# Minibinder design against an IS200/IS605 family transposase

The target is a bacterial transposase of the IS200/IS605 family. Its binding site spans a pair of helices, nearby loops and part of a β-sheet.

Target sequence: MPQSLSLLLVHVVFSTKERYPFLNENVREPLYAYMAAAVRNAGCECYRIGGVADHVHLAIRLSRTTSVSELIELLKTSSSKWLKEQSIKKFAWQRGYAVFSVGPDDRDALLTYIDSQAEHHRKISFQDEFRAFLTRYGIAFDERYVWD

Starting design, a 68-residue minibinder with two helices: QRPLLPMNDEMNRIFMQYRDAARRYDELYDRQRRGEGDYARELFQLFVRLFALFRQFEAALARHRARQ

Folding the sequences together gives this model.
């Protein structure tokens, strides 16, 4: 059993200014690597970063001494400067962020959720995914009740 | 022809909960994509629930097969 039962795991979300799609596909992986390093340099653990052209999601284990608001402002400030150096000269983050605490038992769900955001083209609904599972395993279901 | 496995009562209850949560997730996801609101918290909470329900269904399926 881990020596700490109260892991400070958070799901952080913030968006580009007015949700303008600044974060093209070529810049995302380098940006995520840059931010992950900044999280580690602040004494925190970065479990996952993902997103699409207009926002990012982070799974972070906070150190006990780190203000989440200070960490996020550091991430925004440094990454904005870095992105401008990557020739996105008008880059800006939207003011504000969302932070949600996540229980340890939900860590895997959080990481999977963030990975699903990185795919950014979710073409198959959850209903279709479950239908595919039922079909693959030969499980009977009534199509009328599943989807109306 | 391969016979389909019917759901038992436990599987059906989990399935119905998954269906209801999936409908809400898909609806809110589409609304957020259209700019009709910010549902980041609700979408994550529904995702966590869908993730858990799917695992519960897998466990129920394994038990059902073991009794066959």
């Amino acid at each position: 059993m881990p020596q700490s039962l109260s892991l400070l795991l958070v799901h952080v979300v913030f968006s580009t200014k007015e949700r303008y799609p600044f974060l093209n596909e070529n810049v995302r992986e380098p940006l995520y690597a840059y931010m992950a390093a900044a999280v580690r340099n602040a004494g925190c653990e970065c479990y996952r970063i993902g997103g699409v052209a207009d926002h990012v999601h982070l799974a972070i284990r906070l150190s006990r001494t780190t203000s989440v608001s200070e960490l996020i402002e550091l991430l925004k400030t440094s990454s904005s400067k870095w992105l401008k150096e990557q020739s996105i000269k008008k880059f800006a983050w939207q003011r504000g962020y969302a932070v949600f605490s996540v229980g340890p038992d939900d860590r895997d769900a959080l990481l999977t959720y963030i990975d699903s955001q990185a795919e950014h083209h979710r073409k198959i609904s959850f209903q279709d995914e479950f239908r595919a599972f039922l079909t693959r395993y030969g499980i009977a279901f009534d199509e009328r009740y599943v989807w109306d | 022809q391969r016979p389909l496995l019917p759901m038992n009562d436990e599987m059906n209850r989990i399935f119905m909960q998954y269906r209801d949560a999936a409908r809400r997730y898909d609806e809110l996801y589409d609304r957020q994509r259209r700019g009709e609101g910010d549902y980041a918290r609700e979408l994550f909470q529904l995702f966590v629930r869908l993730f858990a329900l799917f695992r519960q269904f897998e466990a129920a399926l394994a038990r059902h097969r073991a009794r066959q």

All structures and binding outcomes here are computed, not measured. Each variant carries replacements in the binder and is compared with its parent, the best design up to that point.

## 1. Phe44Ala and Phe47Ala

Should both replacements be made, predicted recognition of the target deteriorates sharply. In the parent's second helix, Phe44 meets target His11, Val102, Leu110 and Tyr113, while Phe47 meets target Thr112, Tyr113 and Phe126. Without these rings the binder cannot be placed reliably, suggesting that one or both anchor it.

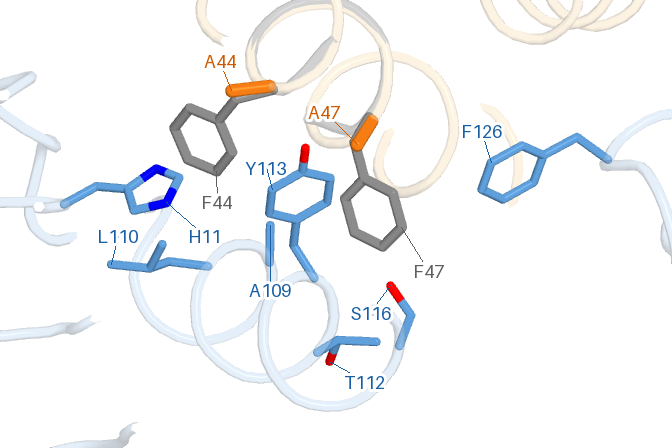
Phe44Ala and Phe47Ala overlaid on the parent's pose near target His11, Tyr113 and Phe126, with old side chains gray, new ones orange and target residues blue. The close-ups each come from a single predicted structure, whose polar contacts are dashed; the text follows the consensus of the predictions, so the two can differ.

## 2. Arg19Met

The predicted affinity class for Arg19Met is improved. In the first helix, arginine hydrogen-bonds to the backbone of target Tyr145 and touches Val146; methionine instead lies against target Gln127 and Phe130. A flexible, uncharged chain probably suits this partly aromatic surface. Binder Met7 and Phe15 also gain target Phe141. This variant becomes the parent.

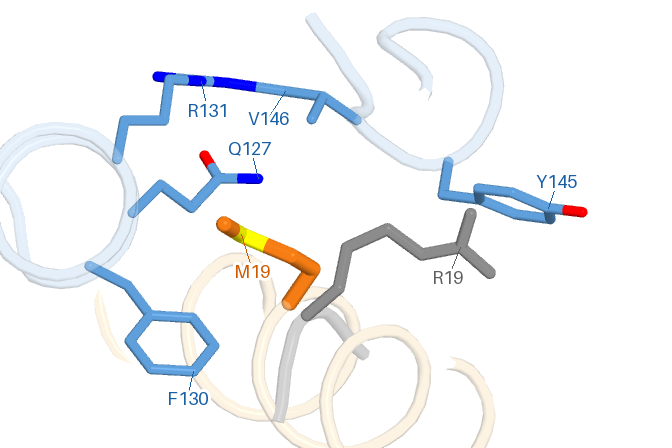
Arg19Met with target Gln127, Phe130, Tyr145 and Val146.

## 3. Ala22Tyr and Phe51Asn

It seems from the prediction that this variant binds far less strongly than the parent. Tyr22 keeps alanine's contact with target Phe126 and adds a hydrogen bond to Gln127. On the second helix, Asn51 abandons the target patch that phenylalanine covers: Asp108, Ala109 and Thr112. Uncovering it may outweigh the new bond, though either replacement could be responsible.

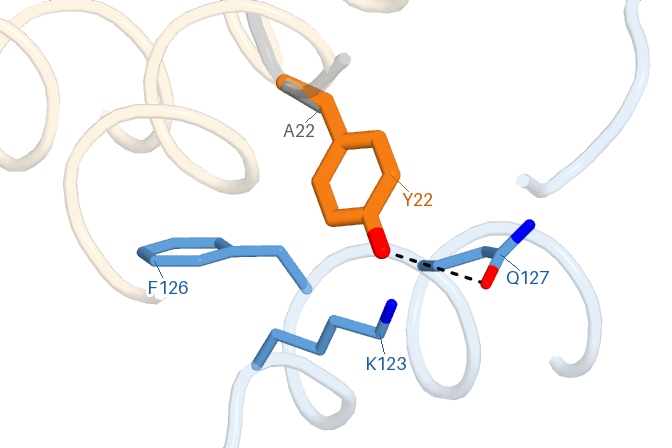
Ala22Tyr with target Lys123, Phe126 and Gln127.

## 4. Leu5Phe and Met19Glu

In simulations, this variant is predicted to bind less favorably than the parent. Phe5, in the N-terminal loop, preserves backbone hydrogen bonds to target Gly138 and Ala140 and adds contact with Ile139. Glu19 hydrogen-bonds to target Gln127 and forms a salt bridge with Arg131, but leaves Phe130. Those polar gains may not repay the lost nonpolar contact.

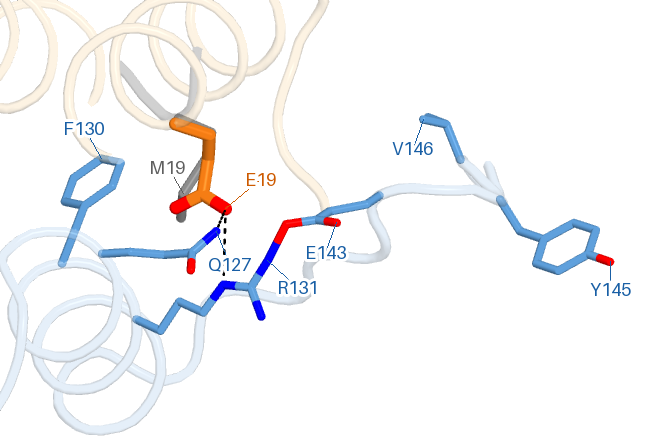
Met19Glu with target Gln127, Phe130 and Arg131.

## 5. Met19Arg and Ala40Thr

The computed effect of this pair is unfavorable for binding. Arg19 trades target Gln127 and Phe130 for Trp147, while Thr40, on the second helix, adds target Val13 to alanine's contact with Phe100. The reversal at position 19 is the likelier cause, given variant 2.

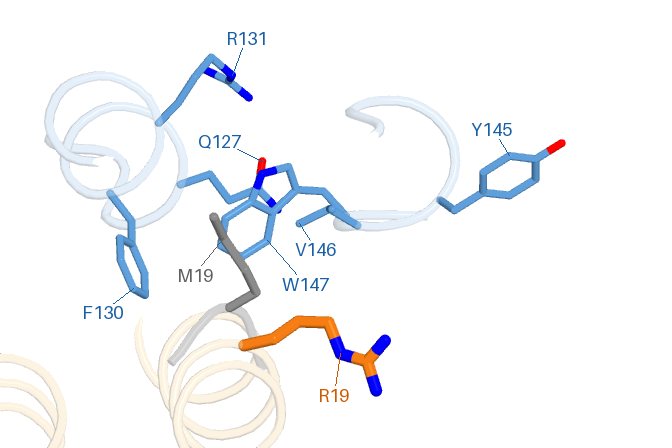
Met19Arg with target Gln127, Phe130 and Trp147.

## 6. Phe51Ser and Phe57Trp

These replacements compromise predicted affinity. Ser51 makes no lasting contact where phenylalanine covers target Asp108, Ala109 and Thr112. Further along the helix, Trp57 retains target Phe130, Phe133 and Leu134 and reaches Ile139, but binder Leu61 loses target Phe133. A vacancy at 51 or crowding around 57 could explain the decline.

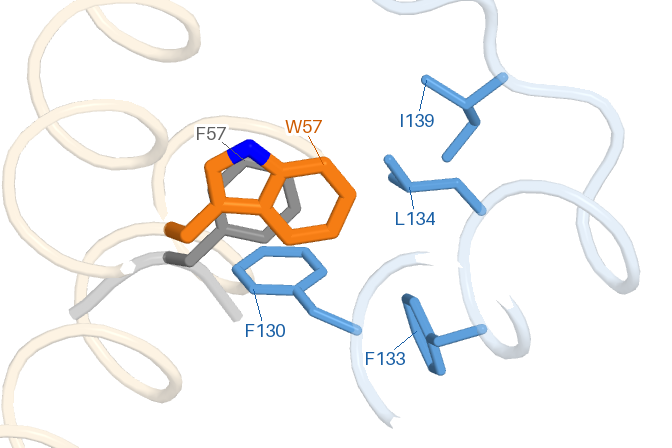
Phe57Trp with target Phe130, Phe133, Leu134 and Ile139.

## 7. Met7Ala and Phe47Ala

With both replacements, modelled recognition deteriorates greatly. The parent's Met7 reaches from the loop to target Leu134, Ile139 and Phe141, and Phe47 rests against target Ala109, Thr112, Tyr113 and Phe126. Trimming both hydrophobic side chains leaves no dependable binding arrangement, and their separate contributions are unresolved.

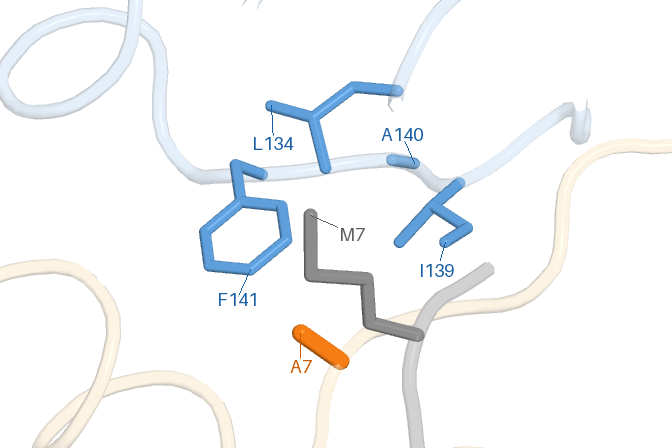
Met7Ala with target Leu134, Ile139 and Phe141.

## 8. Leu4Phe and Arg23His

The predicted affinity class is essentially unaltered. Phe4 keeps leucine's contacts with target Gly138 and Ala140 and adds Ile139, while His23, like arginine, only grazes target Gln127. Both positions seem peripheral, so the parent stays.

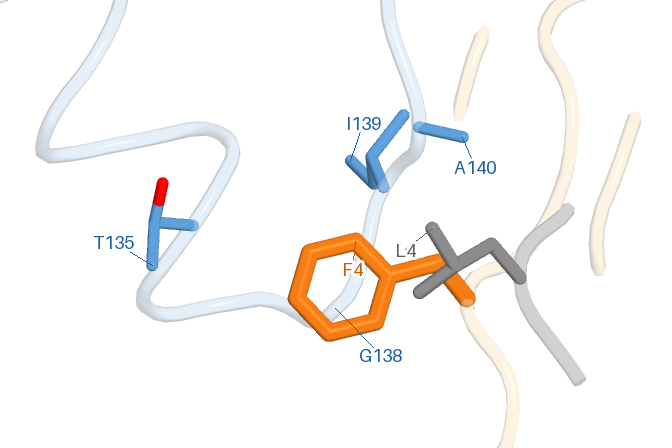
Leu4Phe with target Gly138, Ile139 and Ala140.

## 9. Phe51Tyr

It seems from the prediction that this variant binds about as strongly as the parent. Tyrosine covers the same target residues, Asp108, Ala109 and Thr112. The ring apparently does the same work, with no evident benefit from the hydroxyl, and the replacement is not kept.

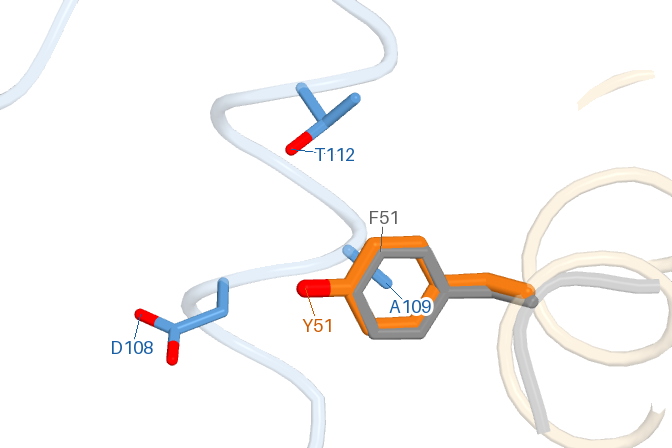
Phe51Tyr with target Asp108, Ala109 and Thr112.

## 10. Phe47Glu

In simulations, Phe47Glu is predicted to bind far less favorably than the parent. The ring's contacts with target Ala109, Thr112, Tyr113 and Phe126 disappear, and the complex has no reliable geometry. Burying a carboxylate here is probably costly. Together with the alanine variants, this single replacement points to a need for hydrophobic bulk.

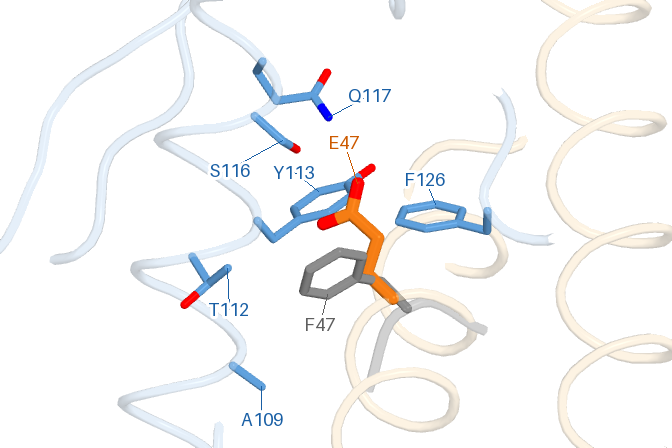
Phe47Glu overlaid on the parent's pose near target Thr112, Tyr113 and Phe126.

## 11. Tyr29Trp and Phe51Arg

The computed effect is roughly neutral for binding, and the parent stays. On the first helix, tyrosine only brushes target His121, whereas Trp29 lies against both His120 and His121. Arg51 retains only target Ala109. Its long chain may partly substitute for the ring, or Trp29 may offset a loss.

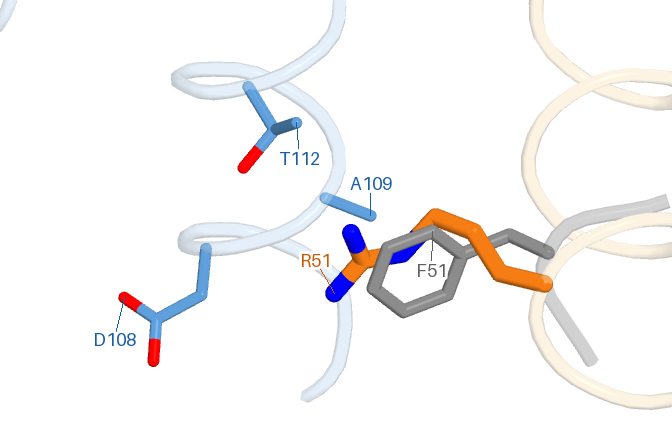
Phe51Arg with target Asp108, Ala109 and Thr112.

## 12. Tyr18Ile and Phe44Trp

This pair lowers predicted affinity. Tyr18, on the first helix, spans target Phe126 and Phe130, but isoleucine reaches only Phe130. Trp44 keeps phenylalanine's partners and adds target Phe100 and Ala109. The lost aromatic contact at 18 is a plausible cause, though it is not tested alone.

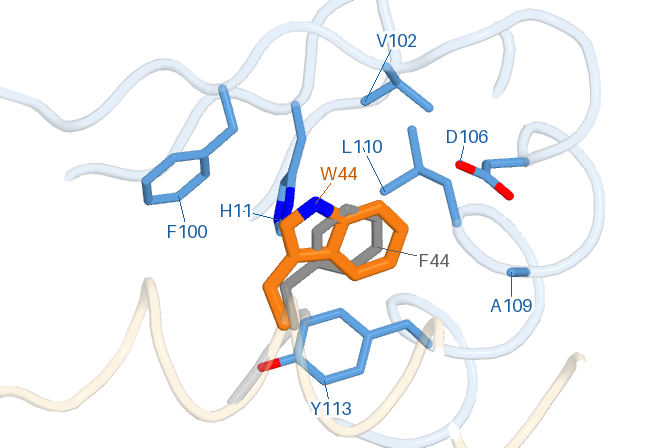
Phe44Trp with target His11, Phe100, Ala109 and Tyr113.

## 13. Met16Phe and Phe44Trp

Should these replacements be made, recognition is expected to improve. Phe16, on the first helix, touches target Tyr145 as methionine does. Trp44 again extends to target Phe100 and Ala109, now with binder Tyr18 intact. The larger ring may better fill the space between the target's sheet and helix, but Phe16 could also contribute. Both are carried forward.

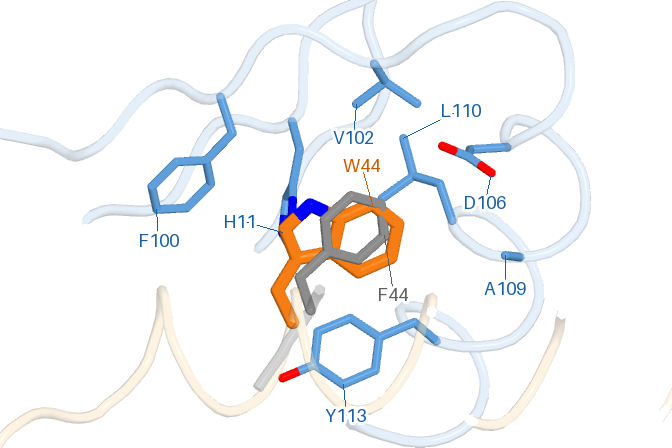
Phe44Trp with target His11, Phe100, Val102 and Leu110.

## 14. Tyr25Glu

The predicted affinity class is severely compromised. Tyr25, on the first helix, contacts target Tyr113 and Phe126. Glutamate keeps Phe126 and forms salt bridges with target Arg19 and Arg122, but loses Tyr113. The binder shifts, and its Trp44 leaves target His11. The ring likely seats the binder in a way that charge pairing cannot.

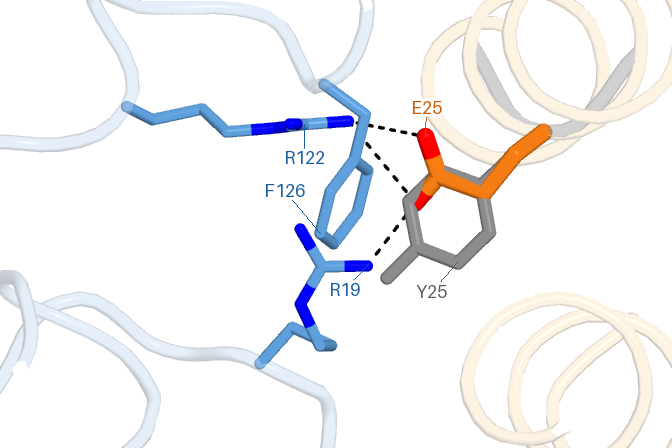
Tyr25Glu with target Arg19, Arg122 and Phe126, the parent overlaid on the new pose.

## 15. Leu4Phe and Leu61Tyr

This variant is expected to bind less strongly than the parent. Phe4 again adds target Ile139. Late in the second helix, Tyr61 keeps target Ile139 but exchanges Phe133 for Tyr137, and binder Arg65 loses its hydrogen bond to the backbone of that target tyrosine. Since variant 8 tolerates Phe4, excess bulk at 61 is the likelier cause.

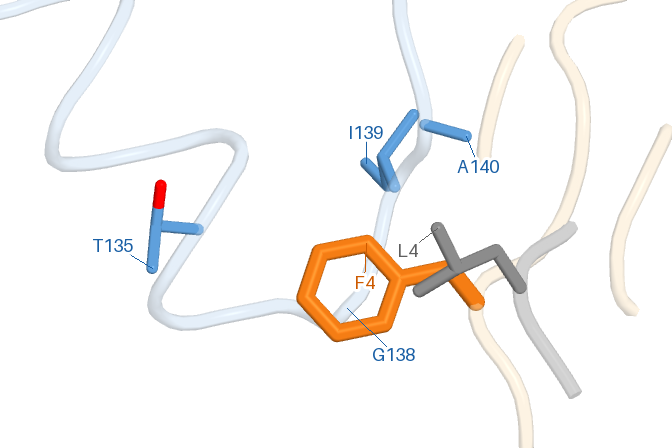
Leu4Phe with target Gly138, Ile139 and Ala140.

## 16. Leu5His and Asp26Glu

In simulations, this variant is predicted to bind about as favorably as the parent, which stays. His5 preserves the backbone hydrogen bonds to target Gly138 and Ala140, which need no particular side chain. On the first helix, Asp26 scarcely reaches target Ser125 and Phe126, whereas Glu26 contacts Ser125 and hydrogen-bonds to His120 and the Phe126 backbone. Meanwhile binder Met19 loses target Arg131, perhaps offsetting the gains.

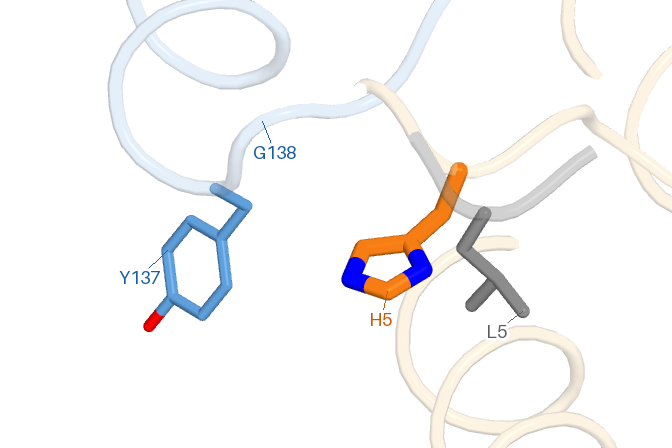
Leu5His with target Tyr137 and Gly138.

## 17. Ala40His and Leu50Phe

The computed effect is favorable for binding. Ala40 has no persistent partner in the parent, whereas histidine reaches target Val13 and His55 on the sheet. Phe50, on the same helix, meets target Phe126 as leucine does, and binder Tyr18 gains a hydrogen bond to that residue's backbone. Wider sheet coverage, aromatic packing or both may account for the gain. Both replacements are kept.

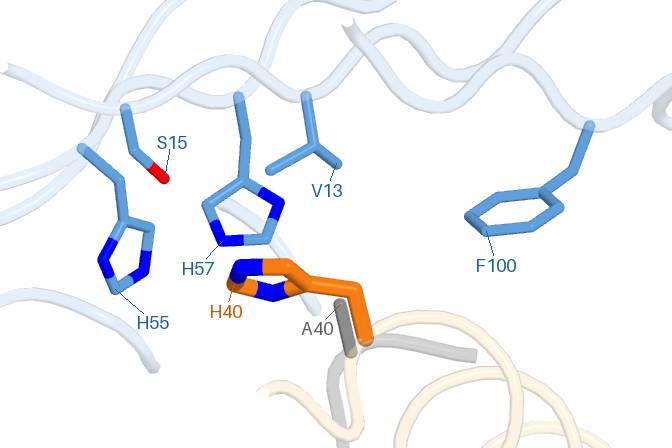
Ala40His with target Val13, His55 and Phe100.

## The final design

Variant 17 is the best overall and is predicted to bind far better than the starting design, with a confidently modelled interface. It carries Met16Phe, Arg19Met, Ala40His, Phe44Trp and Leu50Phe.

Final sequence: QRPLLPMNDEMNRIFFQYMDAARRYDELYDRQRRGEGDYHRELWQLFVRFFALFRQFEAALARHRARQ

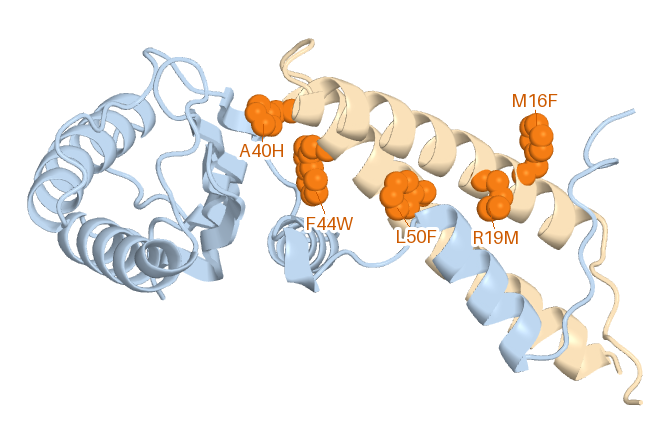
The final complex, with the target pale blue, the binder pale orange and side chains that differ from the start as orange spheres.

## What the target wants from a binder

The predictions favor a broad, aromatic binding face. Single replacements give the firmest evidence: binder Phe47 and Tyr25 against target Tyr113 and Phe126, and uncharged Met19 against target Gln127 and Phe130.

Paired replacements support Tyr18, a large ring at 44 and leucine at 61. Trp44 with Phe16, and His40 with Phe50, are favored as pairs. Binder position 51 accepts phenylalanine or tyrosine, and arginine alongside Trp29. Binder Met7, Phe15, Phe54 and Phe57 cover the hydrophobic patch around target Phe130, Phe133 and Leu134, while position 5 contributes through its backbone.

The predictions argue against stripping the central rings or replacing them with glutamate, and probably against charge at 19 or short polar residues at 51. New hydrogen bonds and salt bridges are poor compensation here for lost hydrophobic contact.